Substitutions in an antibody Fv against a putative bacterial endonuclease

The target is a putative endonuclease from bacteria: MKKSNVYLLTNKYNTVIYVGVTTDLVRRIYEHKTGVFRGFSYRYNCTKLVYYEEYSNMDMAIEREKQIKAGNRRRKEYLIRSTNPEWVDLAKEWLFPYV

The starting Fv, numbered sequentially along each chain: VH: DVQLKQSGSSLVQPSQSLSVTCTVSGFSLTKYAVHWVRQSPGKGLEWLGVIYLLGRTSYNAAFISRLSITKDNSKSQVFFKMNSLQARDTAIYYCARLPVPEQDGKYRDYWGQGTSVTVSS VL: DIQVTQTPSSLSASLGGKVTITCKTSQDVDYDMAWYQHKPGKGPRLLIHYADELGPGIPSRFSGSGSGRDYSFSISNLEPEDIATYYCLQQRSPYTFGGGTKLEIK

Here is the predicted structure of the unmutated complex.
Amino acid sequence: MKKSNVYLLTNKYNTVIYVGVTTDLVRRIYEHKTGVFRGFSYRYNCTKLVYYEEYSNMDMAIEREKQIKAGNRRRKEYLIRSTNPEWVDLAKEWLFPYV
Amino acid sequence: DVQLKQSGSSLVQPSQSLSVTCTVSGFSLTKYAVHWVRQSPGKGLEWLGVIYLLGRTSYNAAFISRLSITKDNSKSQVFFKMNSLQARDTAIYYCARLPVPEQDGKYRDYWGQGTSVTVSS
Amino acid sequence: DIQVTQTPSSLSASLGGKVTITCKTSQDVDYDMAWYQHKPGKGPRLLIHYADELGPGIPSRFSGSGSGRDYSFSISNLEPEDIATYYCLQQRSPYTFGGGTKLEIK
């Protein structure tokens, strides 16, 4: 059964936070980092993965994404600090087999 | 099914080192930080340090000169070492996953069972 | 490191009553304050996180409030099981526990 993820991206300066949901986190992060996905996150250069959650089904992940999006920036920052207080790129060492 | 299991209690001679192993299950050390806390009769709860997802550590300034936290992600183990123990270091030492959100949106923490450490005179 | 001053260090109250404990920090912690209950022979129990948000399974007679450098925690309708020591924990790394408040019920 394929896992679903809710994830938070930010830019180099940590000034814009993007919330997304996917069924393939590694591929989705690759798409953000390479500019294939040209939406909001591309417009604001959000390519640094600072937080993610894993779910057993997509409906739960979508509901969580909505909950997180509805929160203010302070709530999103609290979420990030719970595991990643230095806002490091969690995908920094990921291998992307896509070409 | 999240668990943190600690190595057993220790009797330590003054000036010797304490080593405690925290073995985790139900979560990955690549996704969650593990914190160390002690409870002593004289000072109650004290936060000692943390090891984060990518291996960076942060320590209580009072302990930083004698404290080392490391981990092995593949073994799901976190290693706590404290040097130069004295009588005042007699305490129960805990590893913990402090509050993080879970799938139902609620923030839960999980604690090891504690390791009782007595520093003999 | 951020200093945390928790007051009072001990208090005594009647069953059914209400108590309030405060924590002041040396720097703004921006709601990153948790409250824990600790009983002898047991591990710490999360009561409140993010200043005012109840932990799972925690009854609503526990409450938290505050912002910036000033945080409060209250227990209403005190019960015998509330006999414990209570700690705040500021969660801006490096973390700091308050000195604790020993609650007795007379």
């Amino acid at each position: 059964m394929k896992k679903s993820n809710v994830y938070l991206l930010t830019n180099k300066y940590n000034t814009v936070i993007y919330v997304g949901v996917t069924t393939d986190l590694v591929r989705r992060i690759y798409e953000h980092k390479t500019g294939v996905f040209r939406g909001f996150s591309y417009r604001y250069n959000c390519t640094k993965l600072v937080y993610y959650e894993e779910y057993s089904n997509m409906d739960m992940a979508i509901e969580r994404e909505k909950q997180i999006k509805a929160g203010n920036r302070r709530r999103k920052e609290y979420l990030i600090r719970s595991t990643n207080p230095e806002w490091v790129d969690l995908a920094k060492e990921w291998l992307f087999p896509y070409v | 099914d999240v668990q943190l299991k600690q190595s057993g209690s220790s009797l330590v001679q003054p000036s010797q080192s304490l080593s405690v192993t925290c073995t985790v299950s139900g979560f990955s050390l690549t996704k969650y930080a593990v914190h160390w806390v002690r409870q002593s009769p004289g000072k109650g709860l004290e936060w000692l340090g943390v090891i984060y997802l990518l291996g960076r550590t942060s320590y209580n300034a009072a302990f930083i000169s004698r404290l080392s936290i490391t981990k092995d992600n593949s073994k799901s183990q976190v290693f706590f070492k404290m040097n130069s123990l004295q009588a005042r270091d007699t305490a129960i030492y805990y590893c913990a996953r402090l509050p993080v959100p879970e799938q139902d949106g609620k923030y839960r923490d999980y604690w090891g069972q504690g390791t009782s450490v007595t520093v003999s005179s | 490191d951020i200093q945390v001053t928790q007051t009072p260090s001990s208090l005594s109250a009647s069953l059914g009553g209400k108590v309030t404990i405060t924590c002041k920090t040396s720097q703004d912690v921006d709601y990153d304050m948790a409250w824990y209950q600790h009983k002898p022979g047991k591990g710490p129990r999360l009561l409140i996180h993010y200043a005012d948000e109840l932990g799972p399974g925690i009854p609503s007679r526990f409450s938290g409030s505050g912002s910036g450098r000033d945080y409060s925690f209250s227990i209403s309708n005190l019960e015998p099981e509330d006999i414990a020591t209570y700690y705040c924990l500021q969660q801006r790394s490096p973390y700091t526990f308050g000195g604790g408040t020993k609650l007795e019920i007379k």

All structures and binding effects here come from computation, not from experiment.

1. VH Tyr107, in CDR-H3, rests against target Tyr78. Is it true that glutamate in place of Tyr107 would leave binding unaffected? Result: No, predicted binding drops sharply, and the starting Fv remains the parent sequence. The variant cannot be placed on the target with confidence, so its contacts are unknown. A charged carboxylate is probably a poor replacement for an aromatic ring beside Tyr78.

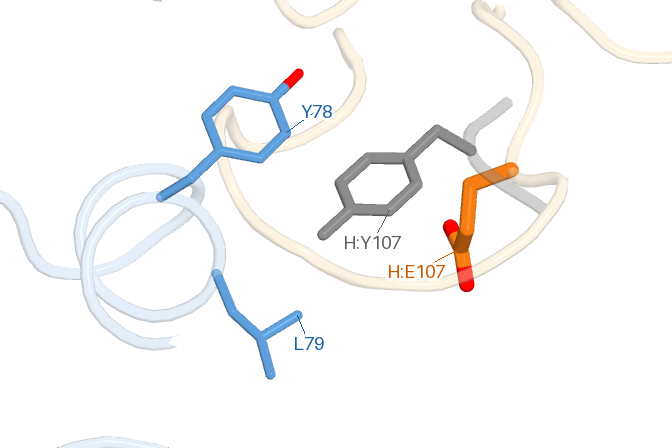
Glutamate in place of VH Tyr107, laid onto the parent's pose by target Tyr78 and Leu79, with the old side chain gray, the new one orange and target residues blue. Only one of the repeated predictions is pictured each time, with dashes for its possible hydrogen bonds; only those that persist from model to model count as bonds in the text.

2. VL Tyr50, in CDR-L2, lies against target Arg74, Arg75 and Tyr78. What does aspartate in place of Tyr50 do to the strength of the complex? Result: It greatly weakens the modelled complex and is discarded. No reliable binding pose emerges. Although an acid might seem suited to two arginines, the broad surface of the ring apparently matters more.

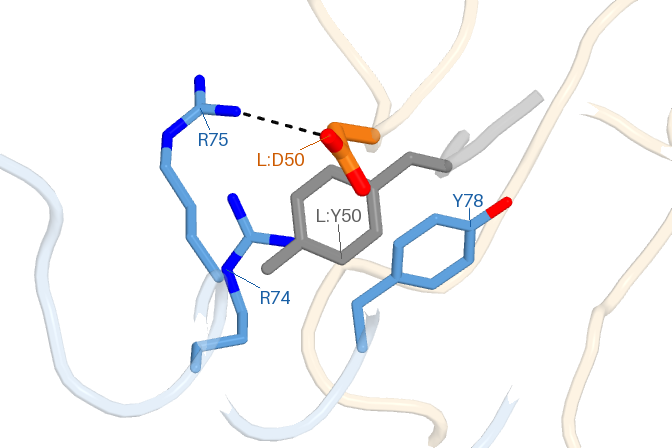
Aspartate in place of VL Tyr50, with target Arg74, Arg75 and Tyr78.

3. VH Pro99, in CDR-H3, only grazes target Ser82. Is binding up, down or flat with threonine in place of Pro99? Result: Up, by prediction, and Thr99 joins the parent sequence. The threonine just brushes target Tyr78 and Ser82, but VH Tyr32 now meets target Thr83, VH Pro101 meets target Tyr51, and the backbone of VH Gln103 hydrogen-bonds to target Tyr55. Removing proline's backbone constraint may let the loop settle more favorably.

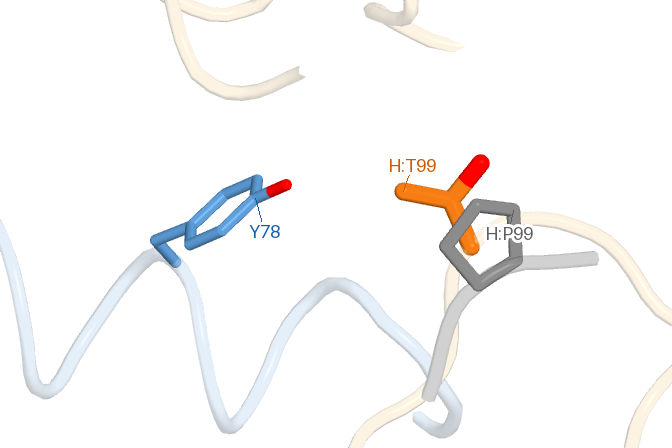
Threonine in place of VH Pro99, with target Tyr78.

4. VL Ser93, in CDR-L3, has no lasting contact with the target. Does leucine in place of Ser93 make a better or a worse binder? Result: Neither; predicted binding stays comparable, and serine is kept. The leucine reaches target Pro85, while VH Pro101 gains contact with target Thr83 and VH Tyr107 with target Ser82. These added contacts bring no evident benefit.

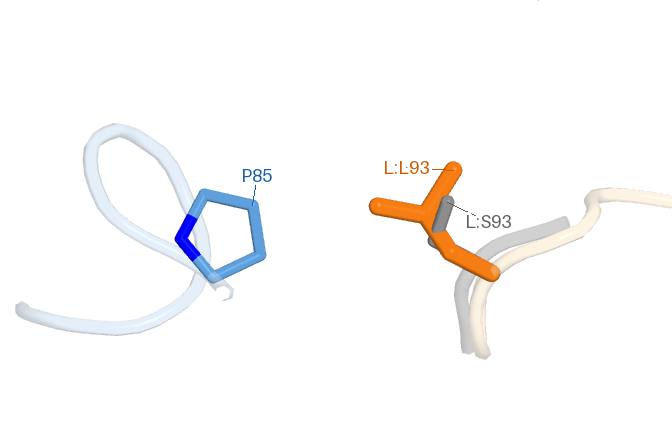
Leucine in place of VL Ser93, with target Pro85.

5. VL Asp30, in CDR-L1, sits against target Arg74. Is it true that glutamine in place of Asp30 would leave binding unaffected? Result: Yes, computed binding is essentially unaffected, and the parent sequence stands. The glutamine makes only faint contact with Arg74, which suggests that neither a negative charge nor close packing is essential at this position.

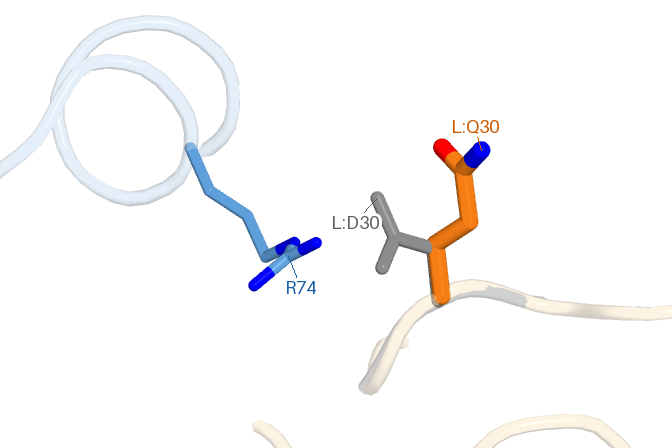
Glutamine in place of VL Asp30, with target Arg74.

6. VL Arg92, in CDR-L3, lies against target Arg81, bringing two positive charges close together. What does aspartate in place of Arg92 do to the strength of the complex? Result: It is predicted to weaken it, so arginine stays. The aspartate makes no consistent contact with the target. It is probably too short to pair with Arg81, so reversing the charge gives up packing without earning a salt bridge.

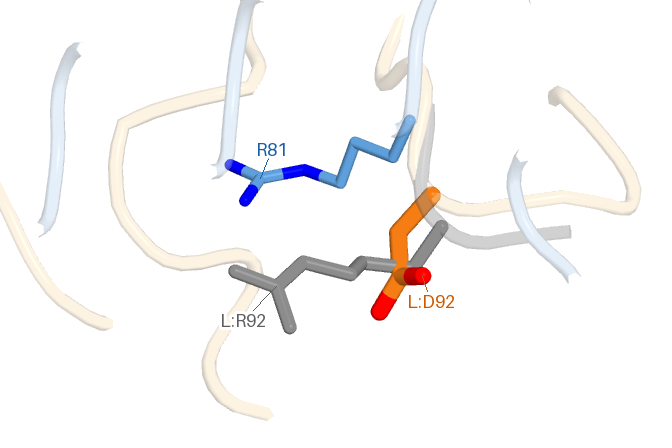
Aspartate in place of VL Arg92, with target Arg81.

7. VH Lys31, in CDR-H1, leans on target Tyr52. Is binding up, down or flat with arginine in place of Lys31? Result: Predicted binding is up, and Arg31 is carried forward alongside VH Thr99. The arginine still meets target Tyr52, and VH Leu53 gains contact with target Leu90, although the contacts gained by VH Tyr32, Pro101 and Gln103 in design 3 disappear. The flat guanidinium group may suit the tyrosine ring better, but this mixed exchange does not clearly explain the gain.

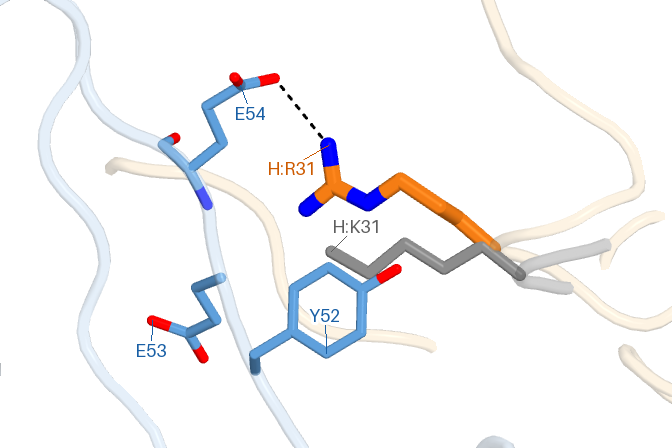
Arginine in place of VH Lys31, with target Tyr52, Glu53 and Glu54.

8. VH Gly105, in CDR-H3, lightly brushes target Arg64. Does glutamate in place of Gly105 make a better or a worse binder? Result: A far worse binder in the prediction, so glycine is retained. The glutamate finds no steady partner. VH Tyr52 picks up target Thr83, but VH Val100 leaves target Ser82, VH Gln103 loses its hydrogen bond to the backbone of target Glu54, and VL His49 stops packing against target Tyr78. The loop may need a shape that glycine adopts more easily.

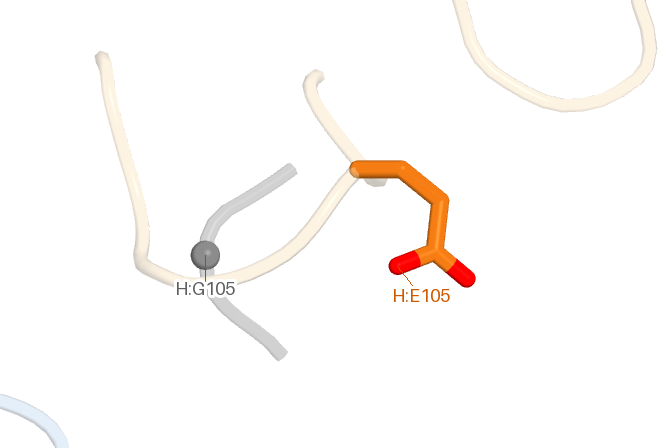
Glutamate in place of VH Gly105, with the parent laid onto the new pose and no target residue near enough to draw.

9. VH Tyr107 still rests against target Tyr78. Is it true that tryptophan in place of Tyr107 would leave binding unaffected? Result: Yes, modelled binding is about the same, and tyrosine stays. The larger ring touches target Tyr78, Leu79 and Ser82, while VH Val100 loses its contact with Ser82. Set beside the glutamate of design 1, this suggests that an aromatic ring matters here and extra size adds little.

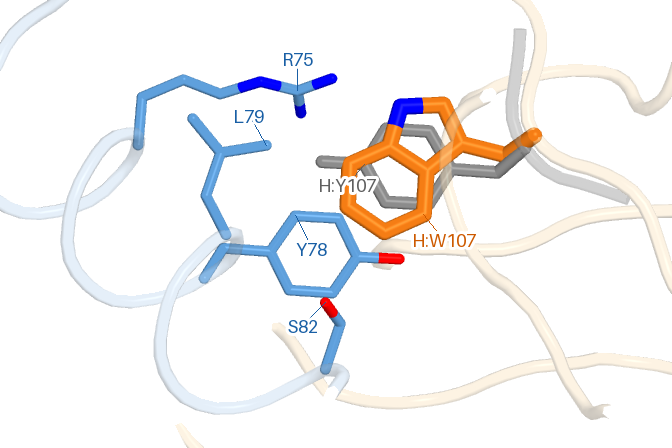
Tryptophan in place of VH Tyr107, with target Arg75, Tyr78, Leu79 and Ser82.

10. VH Leu53, in CDR-H2, nestles against target Thr83 and Leu90. What does arginine in place of Leu53 do to the strength of the complex? Result: It severely weakens the predicted complex and is not kept. The arginine touches target Tyr52 and hydrogen-bonds to it, keeping Leu90 but losing Thr83. Placing a charge on this largely nonpolar patch probably costs more than the hydrogen bond returns.

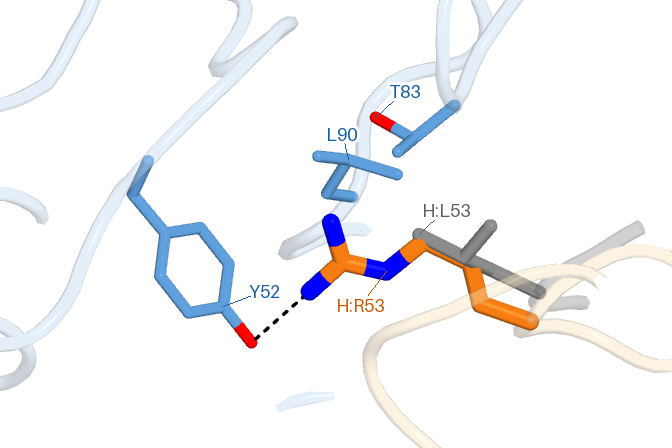
Arginine in place of VH Leu53, with target Tyr52, Thr83 and Leu90.

11. VH Tyr52, in CDR-H2, lies against target Pro85. Is binding up, down or flat with arginine in place of this tyrosine? Result: Flat, as computed, and the parent sequence is unchanged. The arginine rests on target Glu86 instead. VH Arg31 gains a hydrogen bond to target Tyr52, and VH Tyr32 meets target Thr83. VH Leu53 trades target Thr83 and Leu90 for Asn84, and VH Val100 leaves target Ser82. The gains and losses appear to cancel.

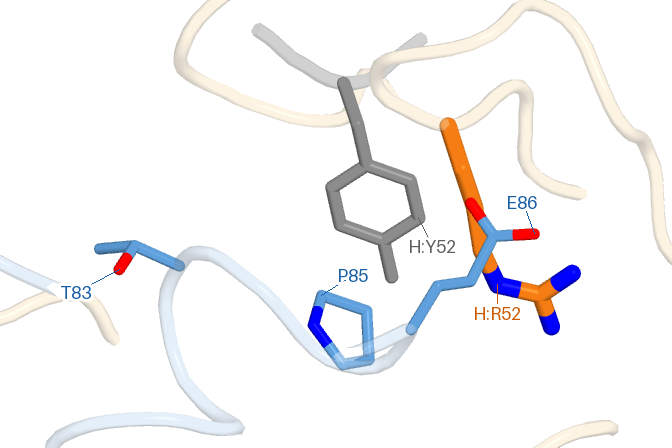
Arginine in place of VH Tyr52, with target Thr83, Pro85 and Glu86.

12. VL His49, a framework residue, both touches target Tyr78 and hydrogen-bonds to it. Does threonine in place of His49 make a better or a worse binder? Result: Neither; expected binding is comparable, and histidine stays. The threonine hardly reaches Tyr78, but VL Gln91 now hydrogen-bonds to that residue, which may compensate. VH Arg31 and Tyr52 gain contact with target Glu54 and Thr83, respectively. The VH Val100 and Gln103 contacts lost in design 8 vanish here too, so their loss alone is unlikely to explain that earlier drop.

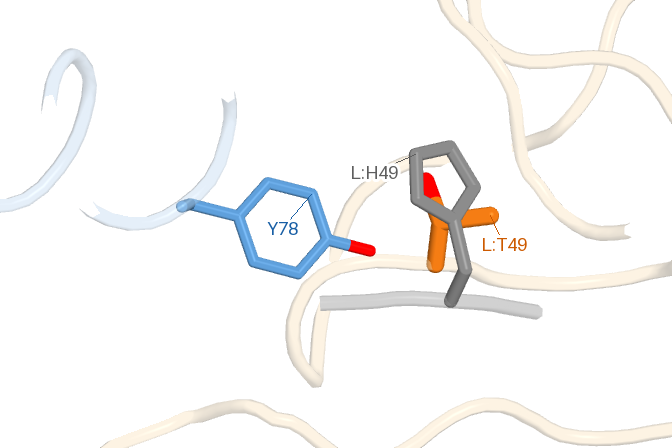
Threonine in place of VL His49, with target Tyr78.

13. VL Tyr31, in CDR-L1, presses against target Arg74. Is it true that phenylalanine in place of Tyr31 would leave binding unaffected? Result: Yes, predicted binding is essentially unaffected, and tyrosine is kept. Phenylalanine preserves the contact with Arg74, so the ring seems to do the work without needing the hydroxyl.

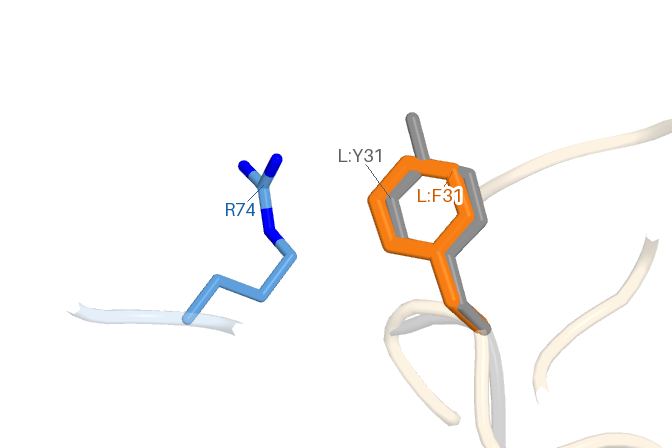
Phenylalanine in place of VL Tyr31, with target Arg74.

14. VH Tyr52 contacts target Pro85 in the parent. What does asparagine in place of this tyrosine do to the strength of the complex? Result: It greatly weakens the computed complex and is dropped. The asparagine only skims target Glu86. VH Tyr32 gains target Thr83, but VH Leu53 loses it, VH Val100 leaves target Ser82, and VL Asp32 leaves target Tyr78. Since arginine is tolerated, the position probably needs a side chain long enough to reach the target's loop, aromatic or not.

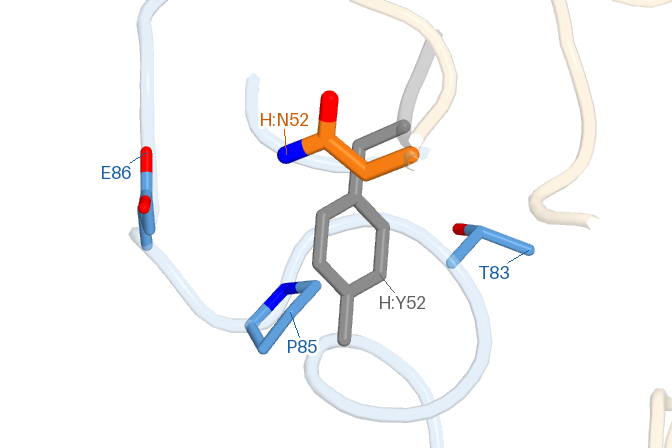
Asparagine in place of VH Tyr52, with target Thr83, Pro85 and Glu86.

15. VH Arg31 lies against target Tyr52. Is binding up, down or flat with glutamate in place of Arg31? Result: Down in the prediction, so arginine remains. The glutamate gives up the tyrosine contact and sits near target Glu54, while VH Val100 loses target Ser82. Repulsion between the two acids likely contributes, consistent with both lysine and arginine being accommodated here.

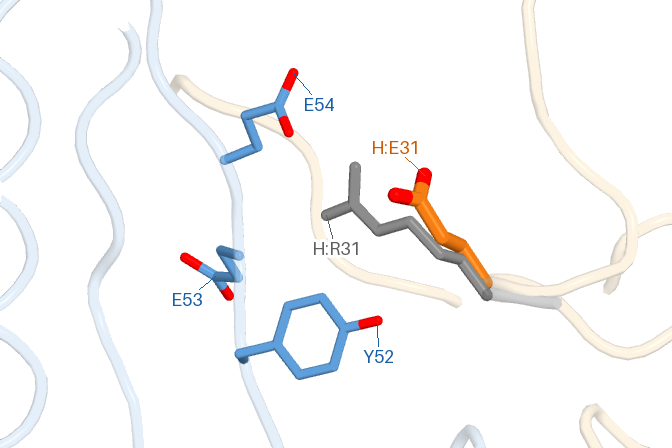
Glutamate in place of VH Arg31, with target Tyr52, Glu53 and Glu54.

16. VH Ala33, in CDR-H1, makes no persistent contact with the target. Does isoleucine in place of Ala33 make a better or a worse binder? Result: A better binder, by prediction, and Ile33 is adopted. The isoleucine packs against target Pro85. VH Tyr32 gains target Thr83 and VH Tyr52 gains target Glu86, while VH Leu53 trades target Thr83 and Leu90 for Asn84, and VH Val100 leaves target Ser82. The larger nonpolar side chain probably fills space beside the proline ring that alanine leaves empty.

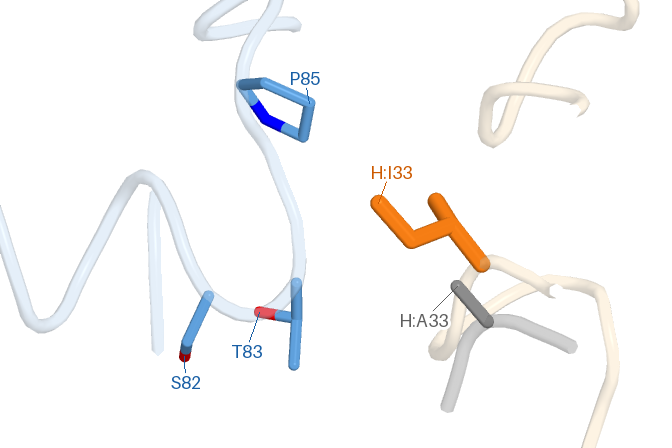
Isoleucine in place of VH Ala33, with target Ser82, Thr83 and Pro85.

The best design carries VH Arg31, Ile33 and Thr99 and is predicted to bind far better than the starting Fv: VH: DVQLKQSGSSLVQPSQSLSVTCTVSGFSLTRYIVHWVRQSPGKGLEWLGVIYLLGRTSYNAAFISRLSITKDNSKSQVFFKMNSLQARDTAIYYCARLTVPEQDGKYRDYWGQGTSVTVSS VL: DIQVTQTPSSLSASLGGKVTITCKTSQDVDYDMAWYQHKPGKGPRLLIHYADELGPGIPSRFSGSGSGRDYSFSISNLEPEDIATYYCLQQRSPYTFGGGTKLEIK

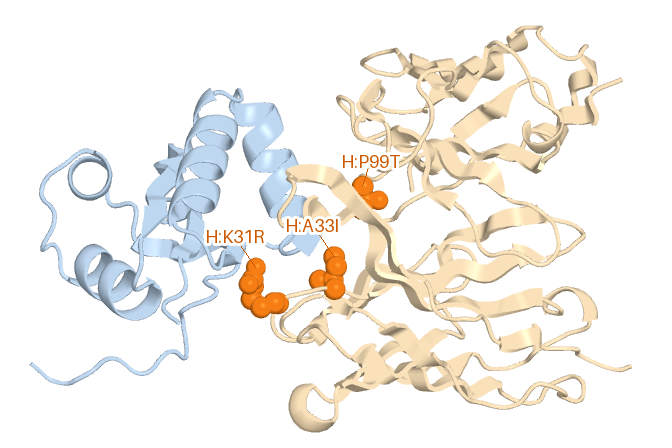
The whole final complex, with the target pale blue, the binder pale orange and the side chains that differ from the start shown as orange spheres.

What does this target want from a binder? On the target's helical face around Arg74, Arg75 and Tyr78, the predictions favor aromatic rings: tyrosine at VL 50, and tyrosine or tryptophan at VH 107. They also prefer arginine to aspartate at VL 92, despite the like charge of target Arg81. Along the target's stretch from Thr83 to Leu90, they favor nonpolar VH Ile33 and Leu53, with a large side chain such as tyrosine or arginine at VH 52. Beside the target's strand residues Tyr52 and Glu54, they favor a positive charge at VH 31, preferably arginine. In CDR-H3 they favor Thr99 and Gly105, probably for the sake of loop shape. VL 30, 31, 49 and 93 each tolerate the one substitution tried.

The predictions argue against trading the central rings for acids, putting glutamate at VH 31 or 105, shortening VH 52, or placing arginine at VH 53. They also show that an opposite charge nearby, a new hydrogen bond or an extra contact does not by itself ensure better modelled binding.